# Editing a helical minibinder against a TetR family regulator

The target, a TetR family transcriptional regulator from Actinoalloteichus: MSTVKAGFRTRTRQAILEAAGTLLGERPYASMSEIAEAAEVGRSTLHRYFTDRTELIVAMSEDLLERLGRAVAEAELDHGTPREALRRLLHGYFDIGPRVMFIVNELHVDCNEAFYARMAATEGPVERMLERGRAAGDFDDALSTDWVRRMLWYLLSAAWDAVGEKAMSRHSAIESVIRTLEHGVLGRDA

The starting design, a minibinder of 65 residues: SEKAELQRRLNYAEFMLDQIEKKYAEVEEAAAAGEDPEEDLKELKDQIELYKKRIEKLKEKIRAA

Here is the predicted structure of the unmutated complex.
């Protein structure tokens, strides 16, 4: 295989993953034919890369881990104030989109504990940043780190739902997440 | 609780099965209009069986919890 052919396959595979993530994040029951249509490839082309829907979802899960890791790394959680770090993180996570909830739901019904351990590993720096902010008084010490982490994901899910339902613009949705979380988690002297 | 979490997963799986069964019926009707969607029907049937197995496994876990 030439380098050009390998590059073409990589771009096509990524285009399918992007289209699938967008479509299944909004319509989780979309068929492989609908995914091929969204990716602007033929059904036979789609099957060359992913034999069935299960194989596609496995690949989407690996892509999600990469997106989660990148969002955490790009948030530079050890730089600046914990408030600034939290805002960068929230934007990074929000940009991944509702494909997060689709993958989580599929893994839940499949009881895939090994994948959950890998997702949890991406959150290590997040947990450390939240605890650092709590210990320093930047976040309310009456709120556990586990509680804040849970609320972060529920708020993101609500924002993705509101955007998908066209109840909010993307800008308004992420601003609402940030405002809600900051007013509920910042220390009393903020 | 563990039981409440398993029930949420079961609700999602049952929703998915219902939607996929509706999609199967739609494709089956379109096939009567002269197209050959055999591969699509096979995929949807495989998905129906997958979600039926997932539902049964979740029900067993709920009974054990």
């Amino acid at each position: 295989m030439s380098t050009v052919k390998a590059g073409f396959r990589t771009r096509t595979r990524q285009a399918i993953l992007e289209a699938a993530g967008t479509l299944l994040g909004e319509r989780p029951y979309a068929s492989m034919s609908e995914i091929a249509e969204a990716a602007e490839v033929g059904r036979s082309t789609l099957h060359r890369y992913f034999t069935d829907r299960t194989e596609l979802i496995v690949a989407m899960s690996e892509d999600l881990l990469e997106r989660l890791g990148r969002a955490v790394a790009e948030a530079e959680l050890d730089h600046g104030t914990p408030r600034e770090a939290l805002r960068r993180l929230l934007h990074g996570y929000f940009d991944i989109g509702p494909r997060v909830m689709f993958i989580v739901n599929e893994l839940h019904v499949d009881c895939n504990e090994a994948f959950y351990a890998r997702m949890a590993a991406t959150e290590g720096p997040v947990e450390r940043m939240l605890e650092r902010g709590r210990a320093a008084g930047d976040f309310d010490d009456a709120l556990s780190t586990d509680w804040v982490r849970r609320m972060l994901w529920y708020l993101l899910s609500a924002a993705w739902d509101a955007v998908g339902e066209k109840a909010m613009s993307r800008h308004s949705a992420i601003e609402s997440v940030i405002r809600t979380l900051e007013h509920g988690v910042l220390g009393r002297d903020a | 609780s563990e039981k409440a979490e398993l029930q949420r997963r079961l609700n999602y799986a049952e929703f998915m099965l219902d939607q996929i069964e509706k999609k199967y019926a739609e494709v089956e009707e379109a096939a009567a209009a002269g197209e050959d969607p055999e591969e699509d029907l096979k995929e949807l049937k495989d998905q129906i069986e997958l979600y039926k197995k997932r539902i049964e496994k979740l029900k067993e876990k709920i009974r054990a919890a």

The site has two main regions. One comprises target R27, P28, Y29 and S31 in loops, with the helical residues M32, S33, E34, R43 and R53. The other is a helical stretch carrying target F102, N105, E106, H108, V109 and D110, followed by C111 in a loop. The binder presents two helices, each reaching both regions.

All structures and binding changes described here are a model's predictions, not experimental observations. Each candidate is compared with the parent, the best design up to that point. Edits always name binder residues.

## The polar contacts of helix 2 and the face of helix 1

The first candidate combines K23R, D40H and R54L, and its predicted affinity decreases. Binder R23 keeps the lysine's salt bridge to target E34. Binder H40 gives up the aspartate's hydrogen bond to target S33 and salt bridge to R43, instead bonding to S31 and resting against S33 and E34. Binder L54 still touches target V109 but cannot pair with E106 and D110 as arginine does. The lost charge pairs are a plausible cause, though their separate costs are unknown.

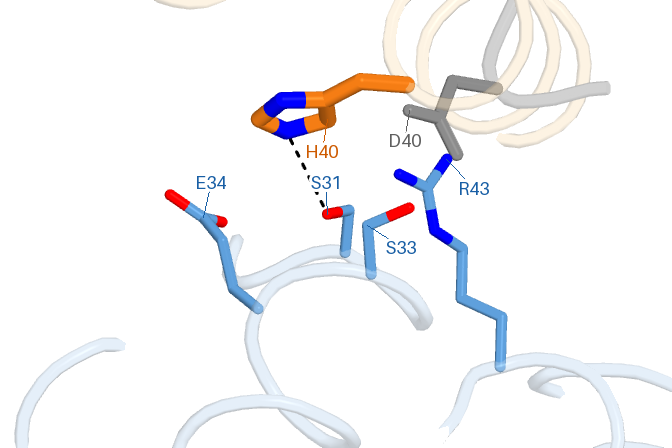
Binder edit D40H beside target S31, S33, E34 and R43, with the old side chain in gray, the new one in orange and target residues in blue. Throughout, dashed lines are the polar contacts of just the one model drawn; the discussion ignores those that don't recur across predictions.

With Y12N, E39D and L58Y, the design is less likely to bind, by the model. In helix 1, Y12 lies against target N105 and V109 and hydrogen-bonds to E106, whereas the smaller asparagine retains only N105. In helix 2, D39 gains hydrogen bonds to target S31 and S33, and Y58 reaches target H108 as well as V109. The binder also shifts, breaking the links from its K23 to target E34 and its D40 to target S33. The new contacts apparently fail to offset these losses.

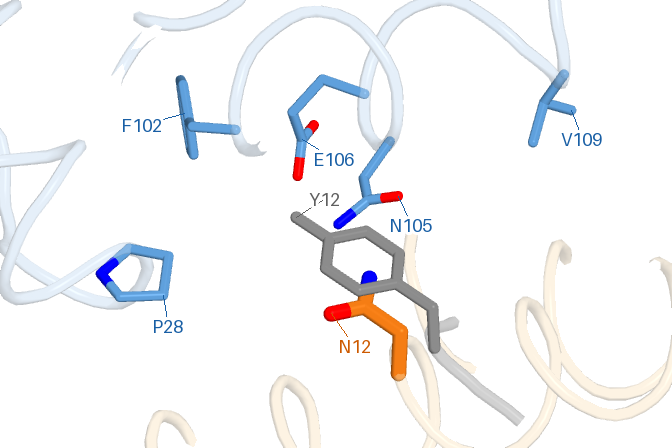
Binder edit Y12N with target P28, F102, N105, E106 and V109.

The single edit E43R sharply decreases predicted affinity. The parent's glutamate, in helix 2, sits against target M32, hydrogen-bonds to its backbone and forms a salt bridge with target R43. The model cannot place the edited binder reliably, so its contacts are unknown. A reasonable inference is that arginine both removes a hydrogen-bond acceptor and brings positive charge close to target R43 and R53.

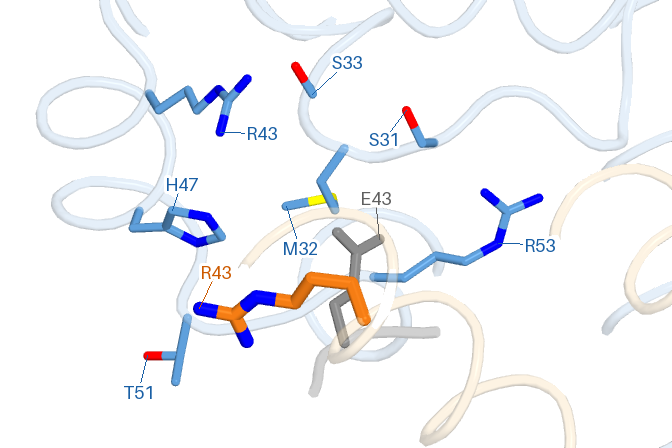
Binder edit E43R with nearby target residues, including M32, R43 and R53.

Predicted affinity decreases when Y12W, Y51F and R54K are made together. Binder W12 keeps the tyrosine's contacts and adds target P28. Binder F51, however, lacks the hydroxyl that bonds to target E106, and binder K54 pairs with target D110 alone. Helix 2 thus loses both of its polar links to target E106, which may explain the result.

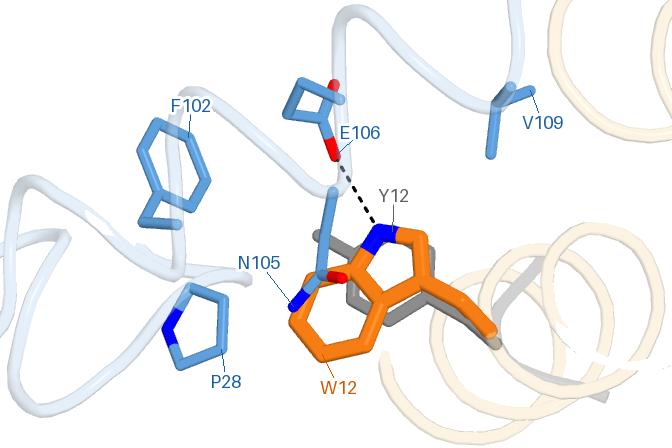
Binder edit Y12W with target P28, F102, N105, E106 and V109.

E43Y makes the design much less likely to bind, by the model. The ring lies against target M32 and R53, but the hydrogen bond to the M32 backbone and the salt bridge to target R43 disappear. Since a neutral replacement also does badly, charge repulsion cannot be the whole explanation at this position. The carboxylate itself appears to matter.

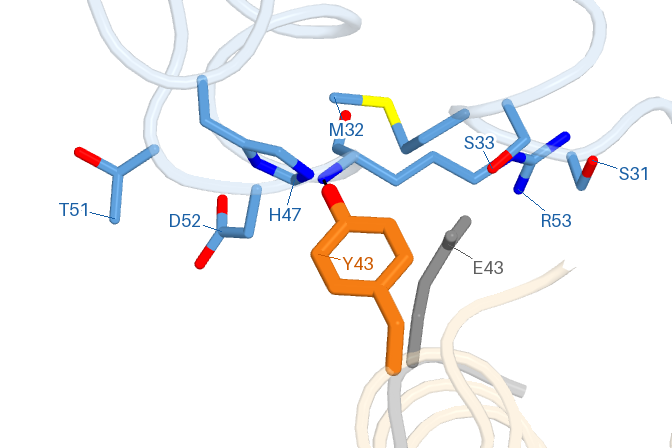
Binder edit E43Y with nearby target residues, including M32, H47 and R53.

## Around target V109 and Y29

A13K decreases predicted affinity. The parent's alanine, in helix 1, fits against target V109, while the lysine hydrogen-bonds to the backbone of target N105 and E106. Binder Y12 and R54 both lose contact with target V109, and binder K61 leaves target C111. The long side chain probably disrupts close packing that is worth more than the new hydrogen bonds.

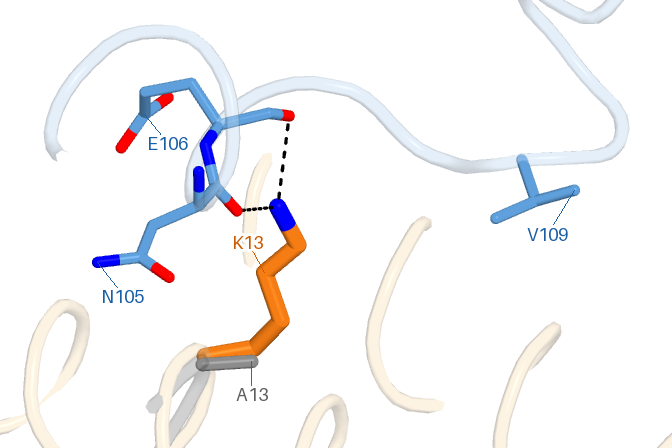
Binder edit A13K with target N105, E106 and V109.

A candidate carrying F15Y, I20A and R54K is less likely to bind, by the model. Binder Y15 only grazes target Y29, which the phenylalanine contacts fully, and A20 loses the isoleucine's marginal contact with the same ring. Binder K54 again keeps the salt bridge to target D110 but not to E106. Elsewhere, binder E43 exchanges its bond to the target M32 backbone for one to H47. Both regions are disturbed, so no single edit can be blamed.

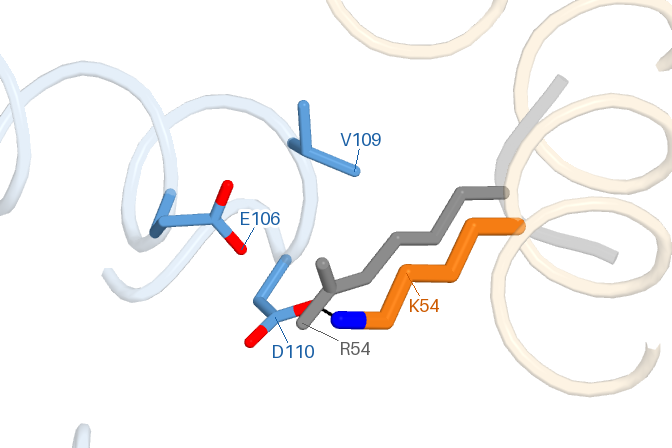
Binder edit R54K with target E106, V109 and D110.

For M16S, I20E and K61L together, predicted affinity decreases steeply. In the parent, binder M16 covers target P28 and Y29, binder I20 lies at the edge of Y29, and binder K61 touches target C111. No dependable arrangement of the complex emerges after the edits. Replacing two hydrophobic helix 1 residues with a small polar one and an acid may leave target Y29 poorly covered.

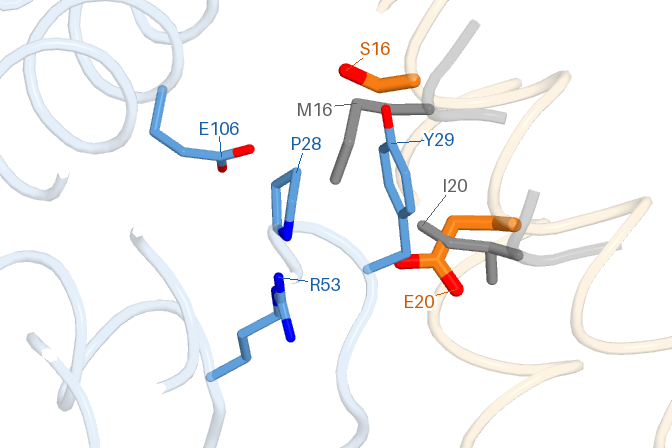
Binder edits M16S and I20E with target P28, Y29, R53 and E106.

Q19N, E39K and L58M leave predicted affinity essentially unchanged. Binder N19 meets target Y29 as the glutamine does, and K39, like the glutamate, has little contact with target R43. Binder M58 loosens the contact with target V109, and K61 loses target C111. These positions seem to allow some variation, but the starting design remains the parent.

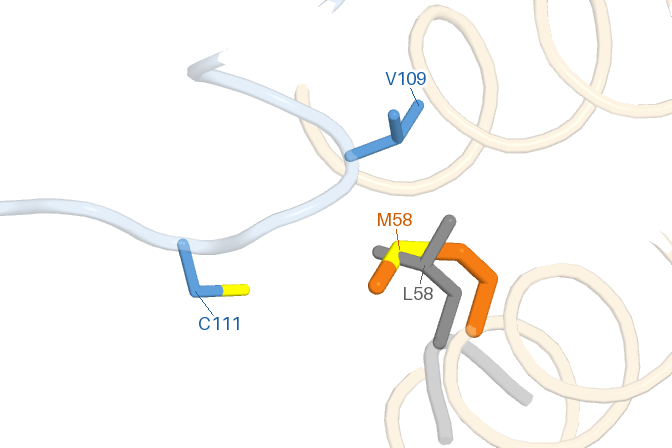
Binder edit L58M with target V109 and C111.

With D18E, Q19K and L44F, predicted affinity increases. Binder position 18 has no lasting target contact with either acid, position 19 lies against target Y29 before and after, and position 44 only brushes target S31 in both forms. These contacts do not explain the gain. All three edits are carried forward in the new parent.

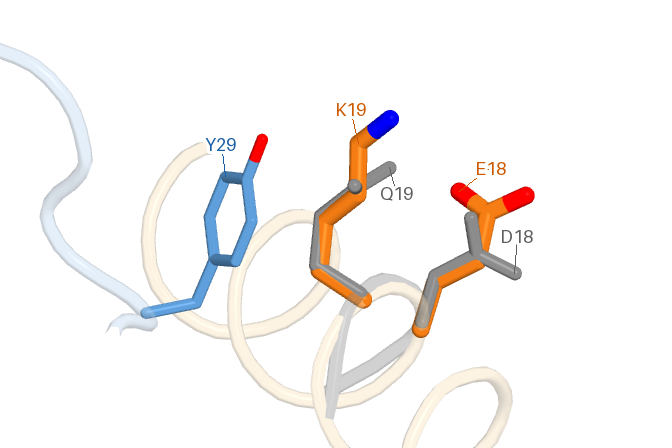
Binder edits Q19K and D18E with target Y29.

Y12W, now made alone, has no appreciable effect on predicted affinity and is not retained. Tryptophan preserves the contacts with target N105 and V109 and the hydrogen bond to E106, while extending to P28 and F102. Either large aromatic donor appears to suit this position. The earlier loss alongside Y51F and R54K therefore more probably comes from those edits, although the parent differs.

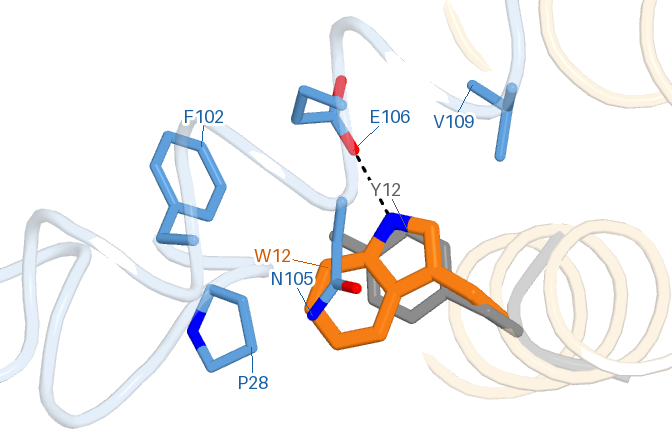
Binder edit Y12W with target P28, F102, N105, E106 and V109.

After the reversion K19Q, the design is about as likely to bind, by the model. Both side chains rest against target Y29, and the parent keeps its lysine. Its positive charge seems dispensable, which suggests that the previous gain involves D18E, L44F or both.

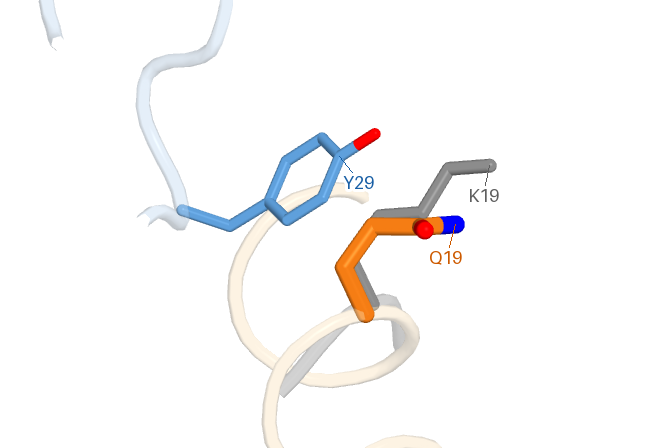
Binder edit K19Q with target Y29.

## The Y29 loop and the surrounding charges

Combining M16S, K19Y and K23Q greatly decreases predicted affinity. Binder S16 touches and hydrogen-bonds to target Y29 but loses P28, while binder Y19 stays against Y29. Binder Q23 gives up both the contact with target Y29 that K23 makes in this parent and the salt bridge to E34. Binder F15 also leaves target Y29, and Y12 loses its bond to target E106. Both M16S candidates fare badly, consistent with a need for hydrophobic bulk there, although neither isolates the edit.

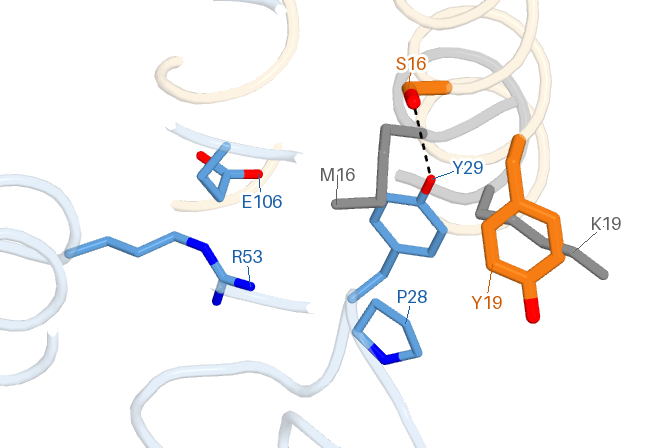
Binder edits M16S and K19Y with target P28, Y29, R53 and E106.

The model rates a candidate with K19W, Y51R and K57I far less likely to bind. The edits replace a residue touching target Y29, the tyrosine bonded to target E106, and a lysine at the margin of target D110. Arginine could in principle pair with E106, but the predicted complex is too uncertain to show this or to identify the harmful edit.

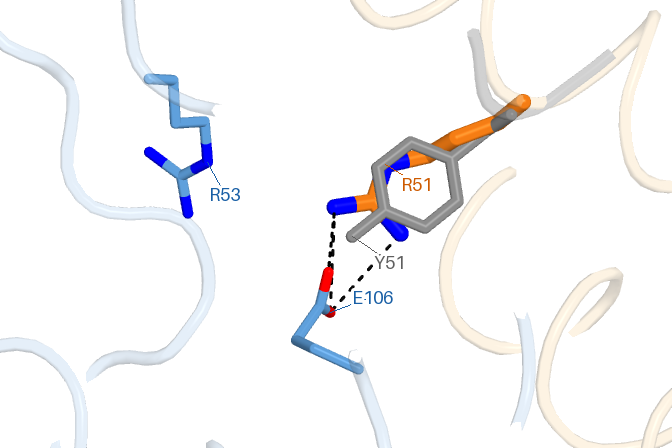
Binder edit Y51R with target R53 and E106.

Three charge reversals, R9E, K19E and K23E, produce a large decrease in predicted affinity. Binder E9 still touches target H108 but loses the salt bridge that R9 makes with target E113 in this parent. Binder E19 remains against target Y29. Binder E23 pairs with target R27, yet leaves Y29 and sits near the like-charged E34. Added negative charge on helix 1 probably suits these acidic neighbors poorly.

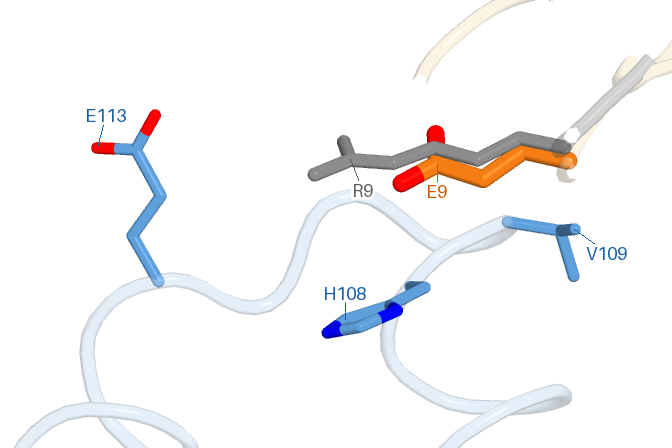
Binder edit R9E with target H108, V109 and E113.

Predicted affinity holds steady with K23L, which is not carried forward. Leucine keeps the contact with target Y29 while giving up the salt bridge to E34. That bridge therefore seems inessential, at least when a hydrophobic side chain takes its place.

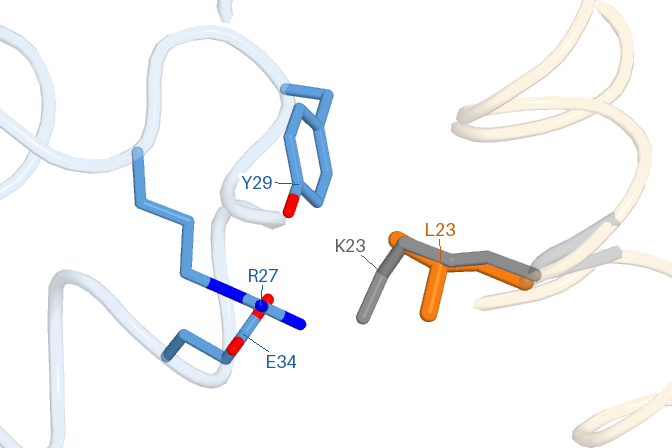
Binder edit K23L with target R27, Y29 and E34.

With E43L, R54I and L58Y, the design is much less likely to bind, by the model. Binder L43 still touches target M32 and binder I54 still touches target V109, but the salt bridges to target E106 and D110 are gone. Binder Y58 trades contact with target V109 for a hydrogen bond to the H108 backbone, and binder Q47 loses its bond to target R53. As in earlier candidates, nonpolar contact at positions 43 and 54 appears a poor substitute for charge.

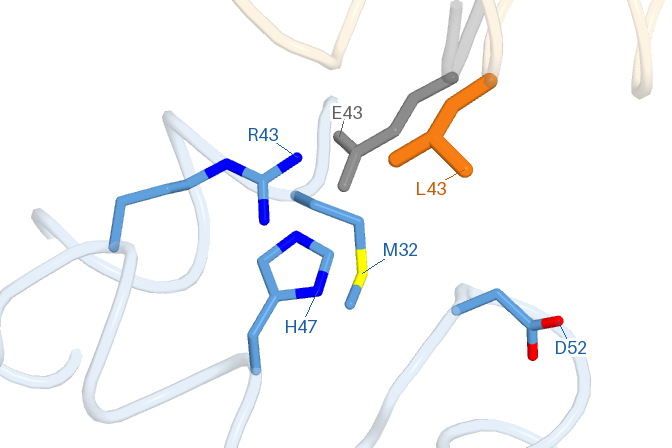
Binder edit E43L with target M32, R43, H47 and D52.

The single edit I20F increases predicted affinity. Where isoleucine scarcely reaches target Y29, phenylalanine lies against both Y29 and R53. The larger ring probably fills spare room, and its flat face suits tyrosine and arginine neighbors. Salt bridges also appear from binder E39 to target R43 and from binder E43 to target R53. The edit is retained.

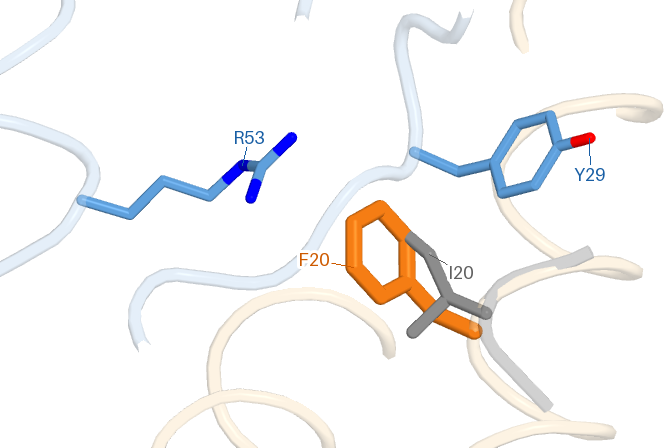
Binder edit I20F with target Y29 and R53.

## What the target favors

The best design carries D18E, Q19K, I20F and L44F. Its predicted affinity exceeds that of the starting design, and the model is confident in its interface.

Its sequence: SEKAELQRRLNYAEFMLEKFEKKYAEVEEAAAAGEDPEEDLKEFKDQIELYKKRIEKLKEKIRAA

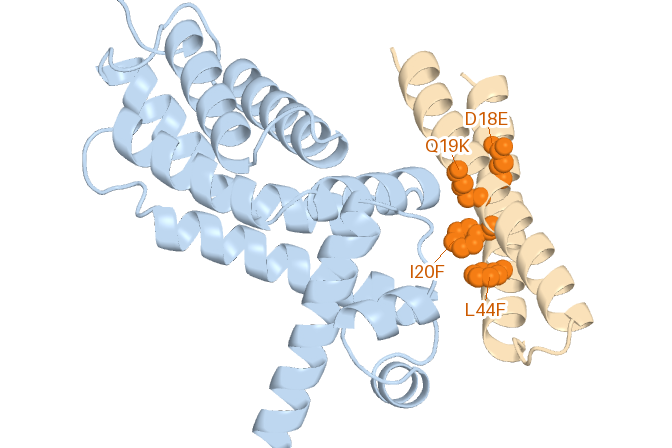
The whole final complex, with the target in pale blue, the binder in pale orange and side chains that differ from the start as orange spheres.

On helix 1, the predictions favor hydrophobic coverage of target P28 and Y29 by binder F15, M16 and F20, with direct evidence for the aromatic ring at position 20. Binder position 12 accepts tyrosine or tryptophan, each covering target N105 and V109 while bonding to E106. Position 13 does better with alanine than lysine. Positions 19 and 23 are more permissive, accepting lysine or glutamine and lysine or leucine, respectively.

On helix 2, the clearest preference is for glutamate at binder position 43, beside the target M32 backbone and the arginines R43 and R53. Combined edits also support keeping binder D40 near target S33 and R43, and binder Y51 and R54 facing target E106 and D110. Binder E18 and F44 accompany a predicted gain whose cause is unresolved.

The predictions disfavor removing these helix 2 charges, shrinking the hydrophobic residues around target Y29, and making binder positions 9, 19 and 23 acidic together. New hydrogen bonds do not appear to compensate when they come at the expense of established packing.